Student: What is the target, and where does the binder sit?

Tutor: It is a phage head closure protein, or possibly one domain of it. The site spans several strands and neighbouring loops. Structures and outcomes here are all computed, so no verdict comes from an assay.

Student: The target sequence is: MFRNNGNLTSQLNRKLELWRNVPSSEMNELGQYPIVETLIKTVWGGIIPQTGQLLSGRAADTTLSRTTHKIKVRYDSSILPSDWFVYGGSRYDILYILDPYLNHERLEIFCEVVV

The starting 94-residue minibinder is: SDALEREALATVRELVAEMERGGDLRSVSAWAERARAFAALSPERQRAIVRRMIEAAGDRYDLQVLLEPDEDEDEDDDEGGVRLLIMLRRRRNQ

Predicted complex (target, then binder):
């Protein structure tokens, strides 16, 4: 098996759901506009377990252990840090969104899986 | 090893300067070839360099340094690939 960053399309072979908390347009029985988890769109992406070693991070090793996966997608400015991905029944909370080399080609998104 | 430390400190200082000028909440630099040299250092030397980088980032910035496999790794080149991500984020005031 190759690893080949020049073949981004073959690396992005999972259909991911992008979700967001959106205020409801309809008032509930208590006179409130509740926040509703809403499917925004689907995107093609890769899901890779994080094997990197964090050599420095702010306090509490629990923060350092939170990253479980990296999600790779084509550049997409509509993805917000407050969003999350869903794939295979698992939720992947976004911790950081990285545009490596600042060239708007791809995003590498550090995530924590929530089972 | 001294040259690598100087480059690491220079990288952090450049990131701090960029954040001070632009007001960005975070900034990132990525190393590839230099990351292999860093990875070859002893753990003690790596920690010493990172400690110096934290000092250079100062009290206003949180520094994160991540050493990870390089996704461009060529399987025919058995040297292995690594990437070093150097990330600053403005520290929340207490």
């Amino acid at each position: 098996m190759f690893r080949n960053n020049g073949n981004l399309t073959s690396q992005l072979n999972r259909k991911l759901e992008l979700w967001r908390n959106v205020p409801s347009s309809e008032m509930n029985e208590l006179g409130q506009y509740p926040i509703v988890e809403t499917l925004i769109k689907t995107v093609w992406g890769g899901i890779i377990p994080q094997t990197g070693q964090l050599l420095s991070g702010r306090a509490a090793d629990t923060t350092l252990s939170r990253t479980t996966h990296k999600i790779k997608v084509r550049y997409d400015s509509s993805i917000l840090p407050s969003d999350w991905f869903v794939y295979g029944g698992s939720r992947y909370d976004i911790l950081y969104i990285l545009d490596p080399y600042l060239n708007h080609e791809r995003l590498e998104i550090f995530c924590e899986v929530v089972v | 090893s001294d040259a690598l430390e100087r480059e690491a400190l220079a990288t952090v200082r450049e990131l701090v300067a960029e954040m001070e000028r632009g007001g960005d909440l975070r900034s990132v630099s990525a190393w590839a070839e230099r990351a292999r040299a860093f990875a070859a250092l002893s753990p003690e030397r790596q920690r010493a360099i990172v400690r110096r980088m934290i000092e250079a980032a100062g009290d206003r910035y949180d520094l994160q340094v991540l050493l990870e496999p390089d996704e461009d790794e060529d399987e025919d080149d058995d040297e292995g690939g690594v990437r070093l991500l150097i990330m600053l984020r403005r520290r929340r005031n207490q």

How do they meet?

Tutor: Residues are the binder's unless marked as the target's. Val65 and Leu67, in the second strand, pair backbones with the target strand running from Gln53 to Ser56.

Student: In the first trial, what are tyrosine in place of Leu66, isoleucine in place of Glu75 and tyrosine in place of Arg91 likely to do to binding?

Tutor: Likely diminish it, by prediction. Leu66 lies against target Gly52, Gln53, Leu54 and Phe110, and loop residue Arg91 sits near target Arg58. The variant has no reliable pose, so the cause is unclear.

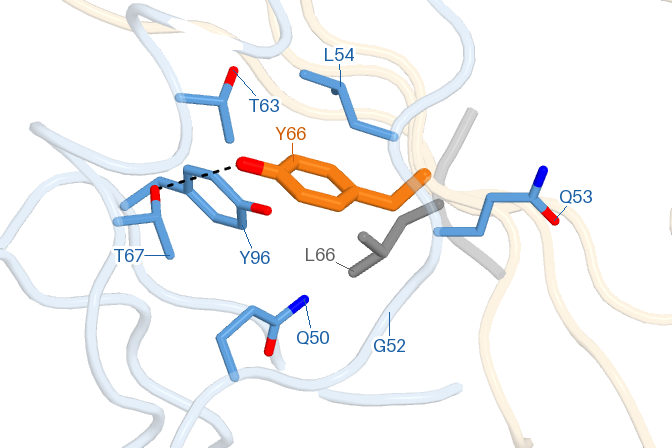
Tyrosine (orange) in place of Leu66 (gray), with target residues including Gly52, Gln53 and Leu54 in blue. In every panel, a dashed line is a polar contact in that particular model; the text goes by what most predictions agree on, which may be fewer bonds.

Student: Do isoleucine in place of Glu71, lysine in place of Glu75 and proline in place of Arg83 give better affinity than the running best has?

Tutor: No, about equal predicted affinity. Glu71 and Arg83 lose their salt bridges to target Lys70 and Glu108, respectively, and the pose shifts. Removing Arg83's repulsion with target Lys70 may compensate.

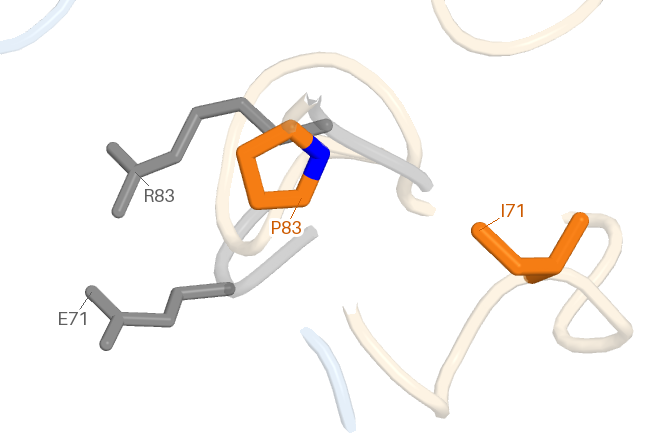
Isoleucine in place of Glu71 and proline in place of Arg83, with the old binder laid onto the new pose.

Student: Choose one label for glutamine in place of Phe38 and tyrosine in place of Leu67: beneficial, detrimental or neutral.

Tutor: Detrimental, as modelled. Both original side chains cover target Leu55, which polar glutamine may do poorly, though no trustworthy pose supports that explanation. The start remains the running best.

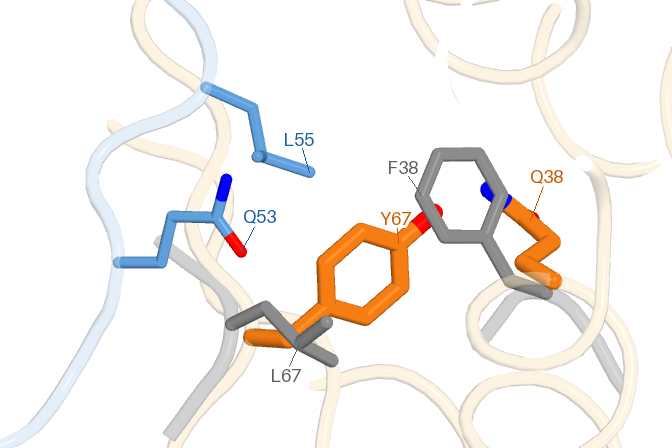
Tyrosine in place of Leu67 and glutamine in place of Phe38, laid onto the earlier pose beside target Gln53 and Leu55.

Student: Your verdict on isoleucine in place of Ser27, proline in place of Ala32 and glutamate in place of Arg89: help, hindrance or neither?

Tutor: A predicted help, and this becomes the running best. None of these positions had a steady contact. Now Ile27, in the first strand, meets the aromatic rings of target Tyr96 and Phe110, while Glu89, in the third, accepts hydrogen bonds from target Thr63. Both look like good chemical matches, but neither is tested alone.

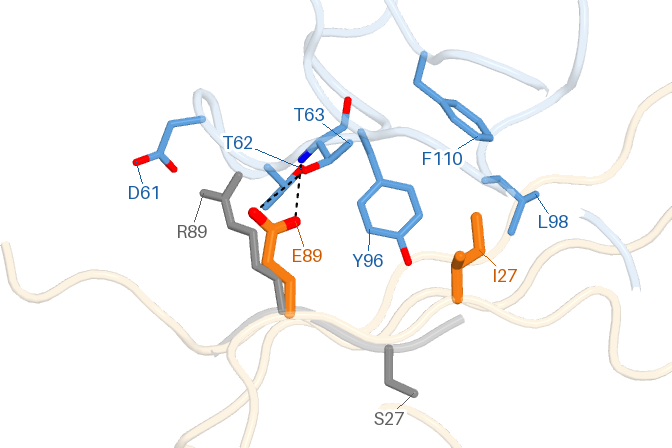
Glutamate in place of Arg89 and isoleucine in place of Ser27 near target Thr63, Tyr96 and Phe110, with the old binder overlaid.

Student: Categorise leucine in place of Ala8 and phenylalanine in place of both Val65 and Leu66: affinity-enhancing, reducing or neutral.

Tutor: Affinity-reducing, by prediction. Both phenylalanines keep the old contacts, but Val50 leaves target Leu55 and Asp62 leaves target Thr62. The larger rings may disturb their neighbours.

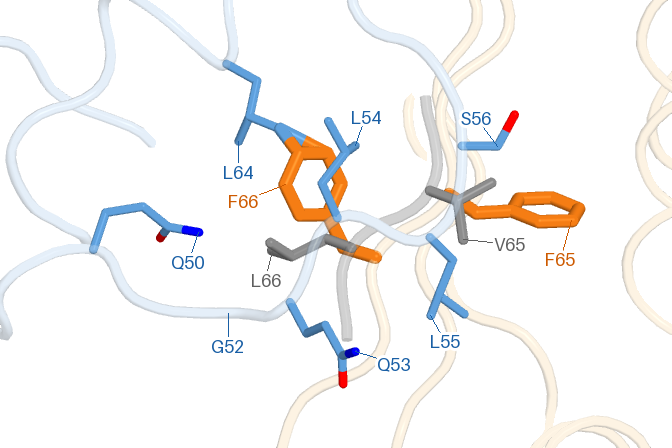
Phenylalanine in place of Leu66 and Val65, beside target Gln53, Leu54 and Leu55.

Student: With serine in place of Leu66, arginine in place of Leu67 and serine in place of Glu75, does it bind more or less avidly?

Tutor: Apparently neither; predicted binding looks unchanged. Ser66 only grazes the strand that leucine covered, but Arg67 keeps the backbone pairing and leans on target Leu55. That, and new contacts with target Tyr101, may offset the loss.

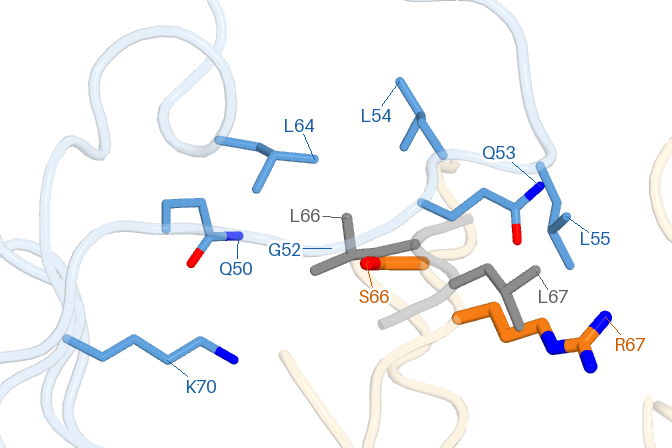
Serine in place of Leu66 and arginine in place of Leu67, beside target Gln53, Leu54 and Leu55.

Student: What are serine in place of Leu63, glutamate in place of Asp72 and tryptophan in place of Arg83 likely to do?

Tutor: Diminish binding, the prediction says. Asp72's salt bridges to target Lys72 and Arg106 go, as does Arg83's to target Glu108. Tryptophan's new contacts around target Leu98 and a backbone bond from Ser63 to target Ser56 seem not to compensate.

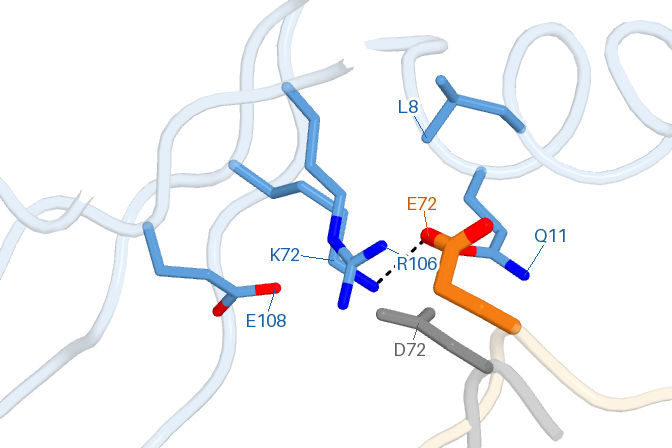
Glutamate in place of Asp72, near target Gln11, Lys72 and Arg106.

Student: Do alanine in place of Glu14, serine in place of Leu25 and arginine in place of Glu89 improve affinity?

Tutor: No, poorer predicted affinity. The pose shifts, small Ser25 loses leucine's contact with target Tyr96, and Arg89 drops the hydrogen bonds to target Thr63. Either loss could matter.

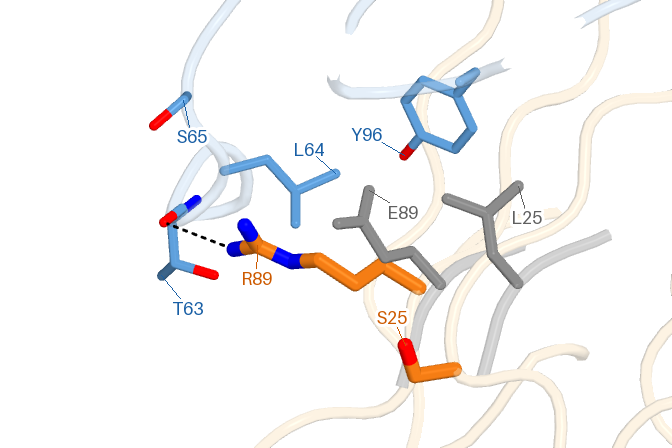
Arginine in place of Glu89 and serine in place of Leu25 near target Thr63 and Tyr96, with the old binder overlaid.

Student: Which label fits arginine in place of Gln46, glutamine in place of Ile54 and glycine in place of Asp78?

Tutor: Beneficial, as computed, and all three carry forward. Positions 46 and 54, in the third helix, previously just brushed the target. Now Arg46 hydrogen-bonds to target Gln53, and Gln54 rests against target Gly57 and Arg58, a loop that may suit a polar neighbour. Gly78 makes no lasting contact.

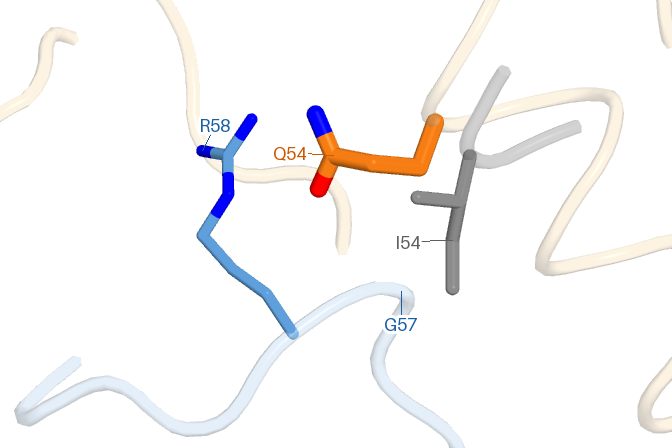
Glutamine in place of Ile54, beside target Gly57 and Arg58.

Student: Are leucine in place of Pro43 and glutamate in place of Asp77 a help, a hindrance or neither?

Tutor: Neither, really, in the prediction, so the running best stands. Leu43 skims target Gln53 and Leu55, while Glu77 loses a marginal contact with target Arg3.

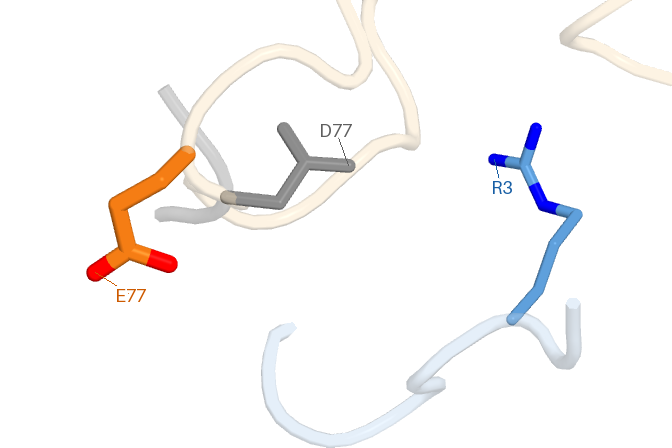
Glutamate in place of Asp77, with target Arg3.

Student: Categorise tyrosine in place of Arg26, phenylalanine in place of Arg47 and tryptophan in place of Arg83.

Tutor: Strongly affinity-reducing, as modelled. Arg26's hydrogen bond to target Thr63 and Arg83's salt bridge disappear. Phe47 settles on target Leu55 and Trp83 on target Leu98 and Pro100, but the hold on target Gly57 and Arg58 loosens. Added aromatic contact apparently cannot cover these losses.

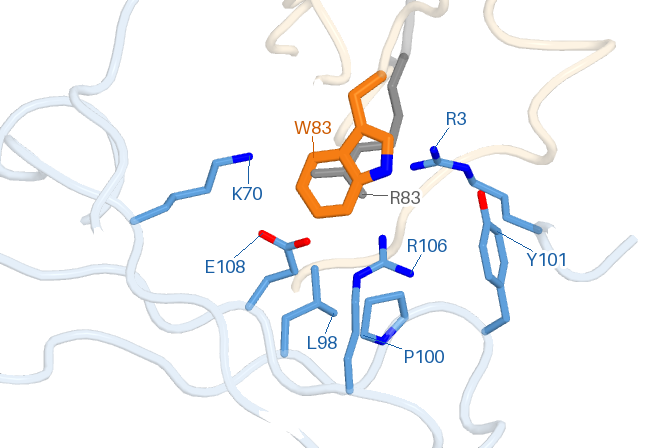
Tryptophan in place of Arg83, near target Leu98, Pro100 and Glu108.

Student: With arginine in place of Gln64, tyrosine in place of Leu66 and alanine in place of Arg83, does it bind more or less avidly?

Tutor: Far less avidly, the prediction suggests. Arg64 trades glutamine's hydrogen bond to the backbone of target Leu64 for one to that of target Arg58. Tyr66 keeps leucine's partners, and Ala83 loses the salt bridge. That bridge was expendable in the trial with Pro83, so it may not explain this drop.

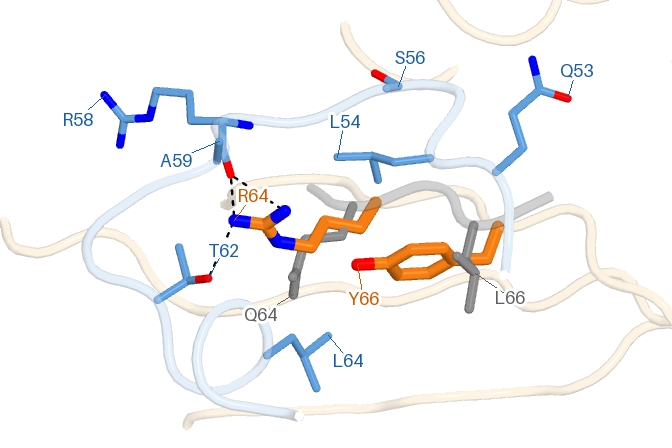
Arginine in place of Gln64 and tyrosine in place of Leu66, near target Leu54, Arg58 and Leu64.

Student: What are alanine in place of Val65 and arginine in place of Glu89 likely to do?

Tutor: Sharply diminish predicted binding. Ala65 keeps its backbone bond, though alanine generally favors strands less than valine. Arg89 leaves target Thr62 and Thr63 for target Tyr96, plausibly because its side chain cannot accept hydrogen bonds as glutamate does.

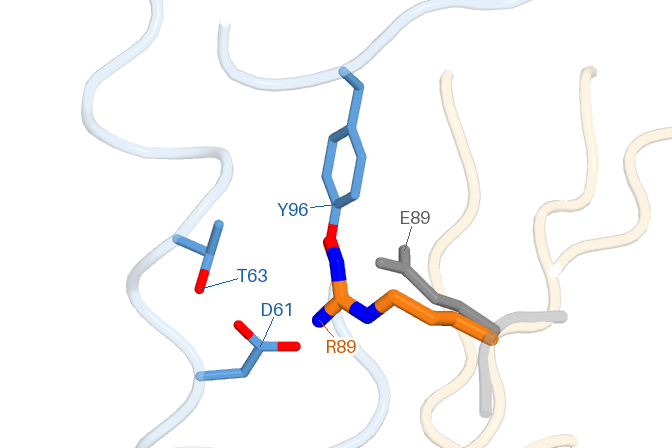
Arginine in place of Glu89 near target Thr63 and Tyr96, with the old binder overlaid.

Student: Do proline in place of Ser29 and glutamate in place of Asp77 improve affinity?

Tutor: Yes, better predicted affinity, giving a new running best. Ser29 had no steady partner, whereas Pro29 lies against target Tyr101, which Ala30 and Trp31 also engage. Proline rings often suit aromatic faces. Glu77 again loses the faint contact with target Arg3, so proline is the likelier contributor, though it is not isolated.

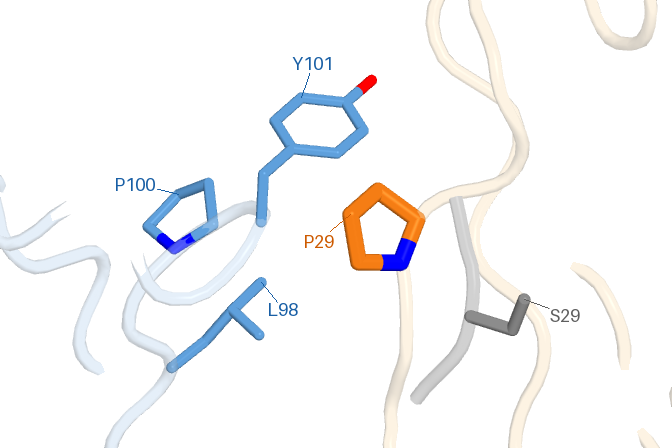
Proline in place of Ser29, near target Leu98, Pro100 and Tyr101.

Student: Choose a label for tryptophan in place of Gln64, threonine in place of Pro69 and asparagine in place of Met87.

Tutor: Highly detrimental, as computed. Trp64 stays in contact but lacks glutamine's hydrogen bonds to target Ser56 and Thr62. Shorter, polar Asn87 loses methionine's contacts with target Thr62 and Leu64, Thr69 loses a light touch on target Thr51, and the pose shifts.

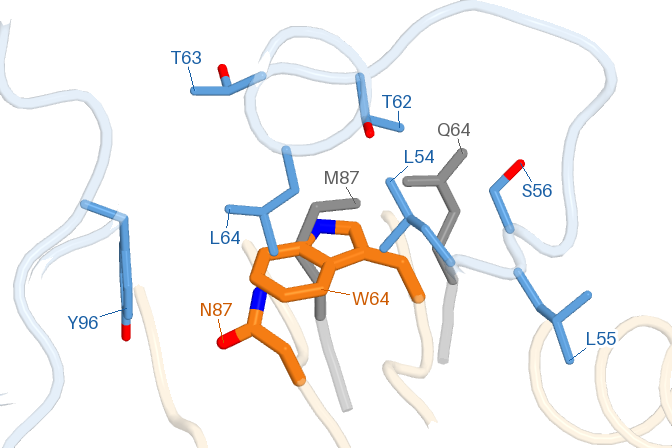
Tryptophan in place of Gln64 and asparagine in place of Met87, near target Ser56, Thr62 and Leu64.

Student: Your verdict on tyrosine in place of Pro32, valine in place of Leu66 and glutamate in place of Asp72?

Tutor: A large predicted hindrance. Glu72 keeps the salt bridge to target Arg106, but Val66 no longer reaches target Gln50. The pose shifts, with positions 29 and 32 leaving target Tyr101 and Leu25 leaving target Thr63 and Tyr96. Loosening the first strand may be the cost.

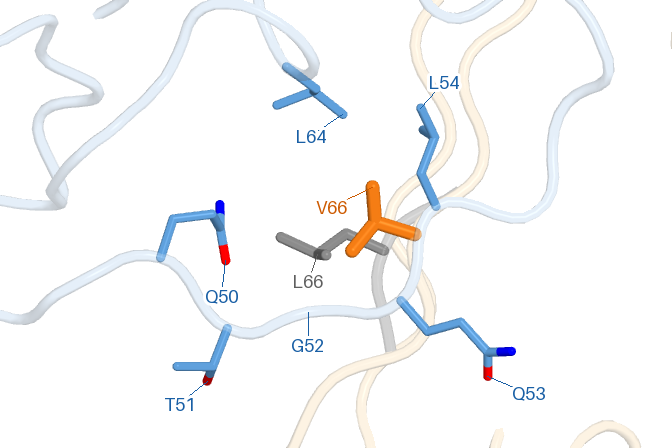
Valine in place of Leu66, near target Gln50, Gly52 and Leu54.

Student: Categorise glutamate in place of Arg26, serine in place of Val50 and phenylalanine in place of Leu66.

Tutor: Strongly affinity-reducing, by prediction. Glu26 and Ser50 gain hydrogen bonds to target Tyr96 and Ser56, respectively, and Phe66 adds contact with target Gln53. However, valine's cover over target Leu55 goes, and the shifted pose draws Gln54 and Gly58 off target Arg58, which may outweigh those gains.

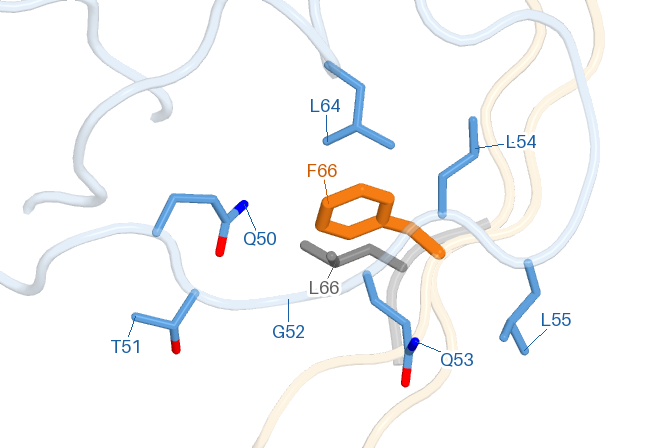
Phenylalanine in place of Leu66, near target Gln53, Leu54 and Leu55.

Student: With lysine in place of Arg26 and phenylalanine in place of both Leu63 and Leu66, does it bind more or less avidly?

Tutor: Less avidly, as modelled. Lys26 grazes target Tyr96 as arginine did, and Phe66 again adds target Gln53. Phe63 loses the backbone pairing with target Gly57, while Gly58 and Tyr61 lose their bonds to target Arg58, suggesting a poorer fit along that loop.

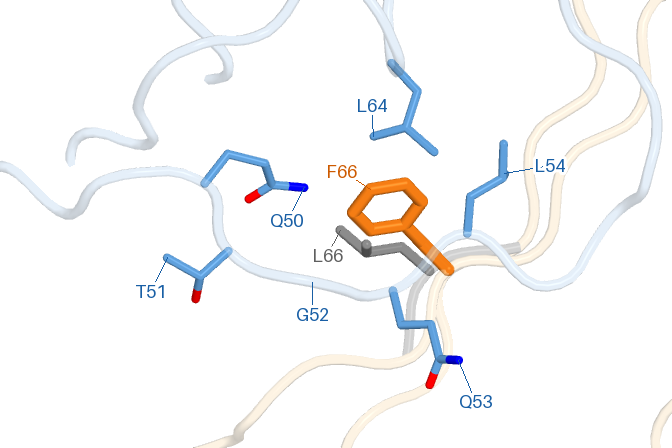
Phenylalanine in place of Leu66, near target Gln50, Gln53 and Leu54.

Student: Which design is best overall?

Tutor: The one combining Ile27, Pro29, Pro32, Arg46, Gln54, Glu77, Gly78 and Glu89, which is predicted to bind far better than the start. Its sequence is: SDALEREALATVRELVAEMERGGDLRIVPAWPERARAFAALSPERRRAIVRRMQEAAGDRYDLQVLLEPDEDEDEDEGEGGVRLLIMLERRRNQ

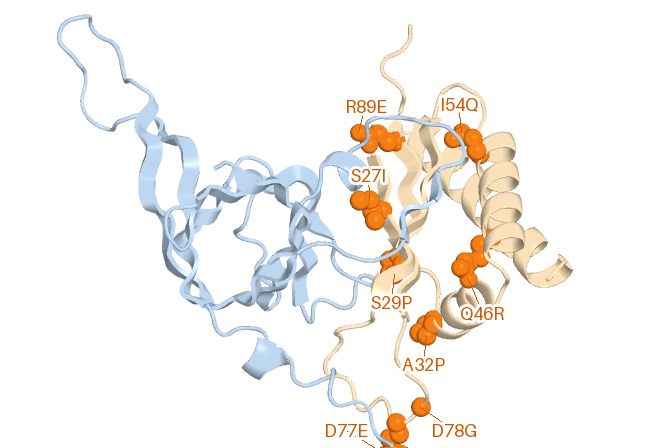
The final complex, with the target pale blue, the binder pale orange and side chains that differ from the start as orange spheres.

Student: What does this target want from a binder?

Tutor: The predictions favor a strand whose Leu63, Val65 and Leu67 pair backbones with target Gly57, Leu55 and Gln53. Around it they favor nonpolar side chains: Phe38 and Val50 over target Leu55, Leu25 and Ile27 on target Tyr96, Pro29 on target Tyr101 and Met87 on target Leu64. Polar partners complete the fit, with Gln64 at target Ser56 and Thr62, Glu89 at target Thr63, Gln54 beside target Arg58 and Asp72 at target Arg106.

They disfavor arginine at 89, bulky replacements at 64, tryptophan at 83 and aromatic rings at 66, where leucine serves well and serine is tolerated in one combination. Because the mutations come in groups, these preferences are inferences rather than effects shown one residue at a time.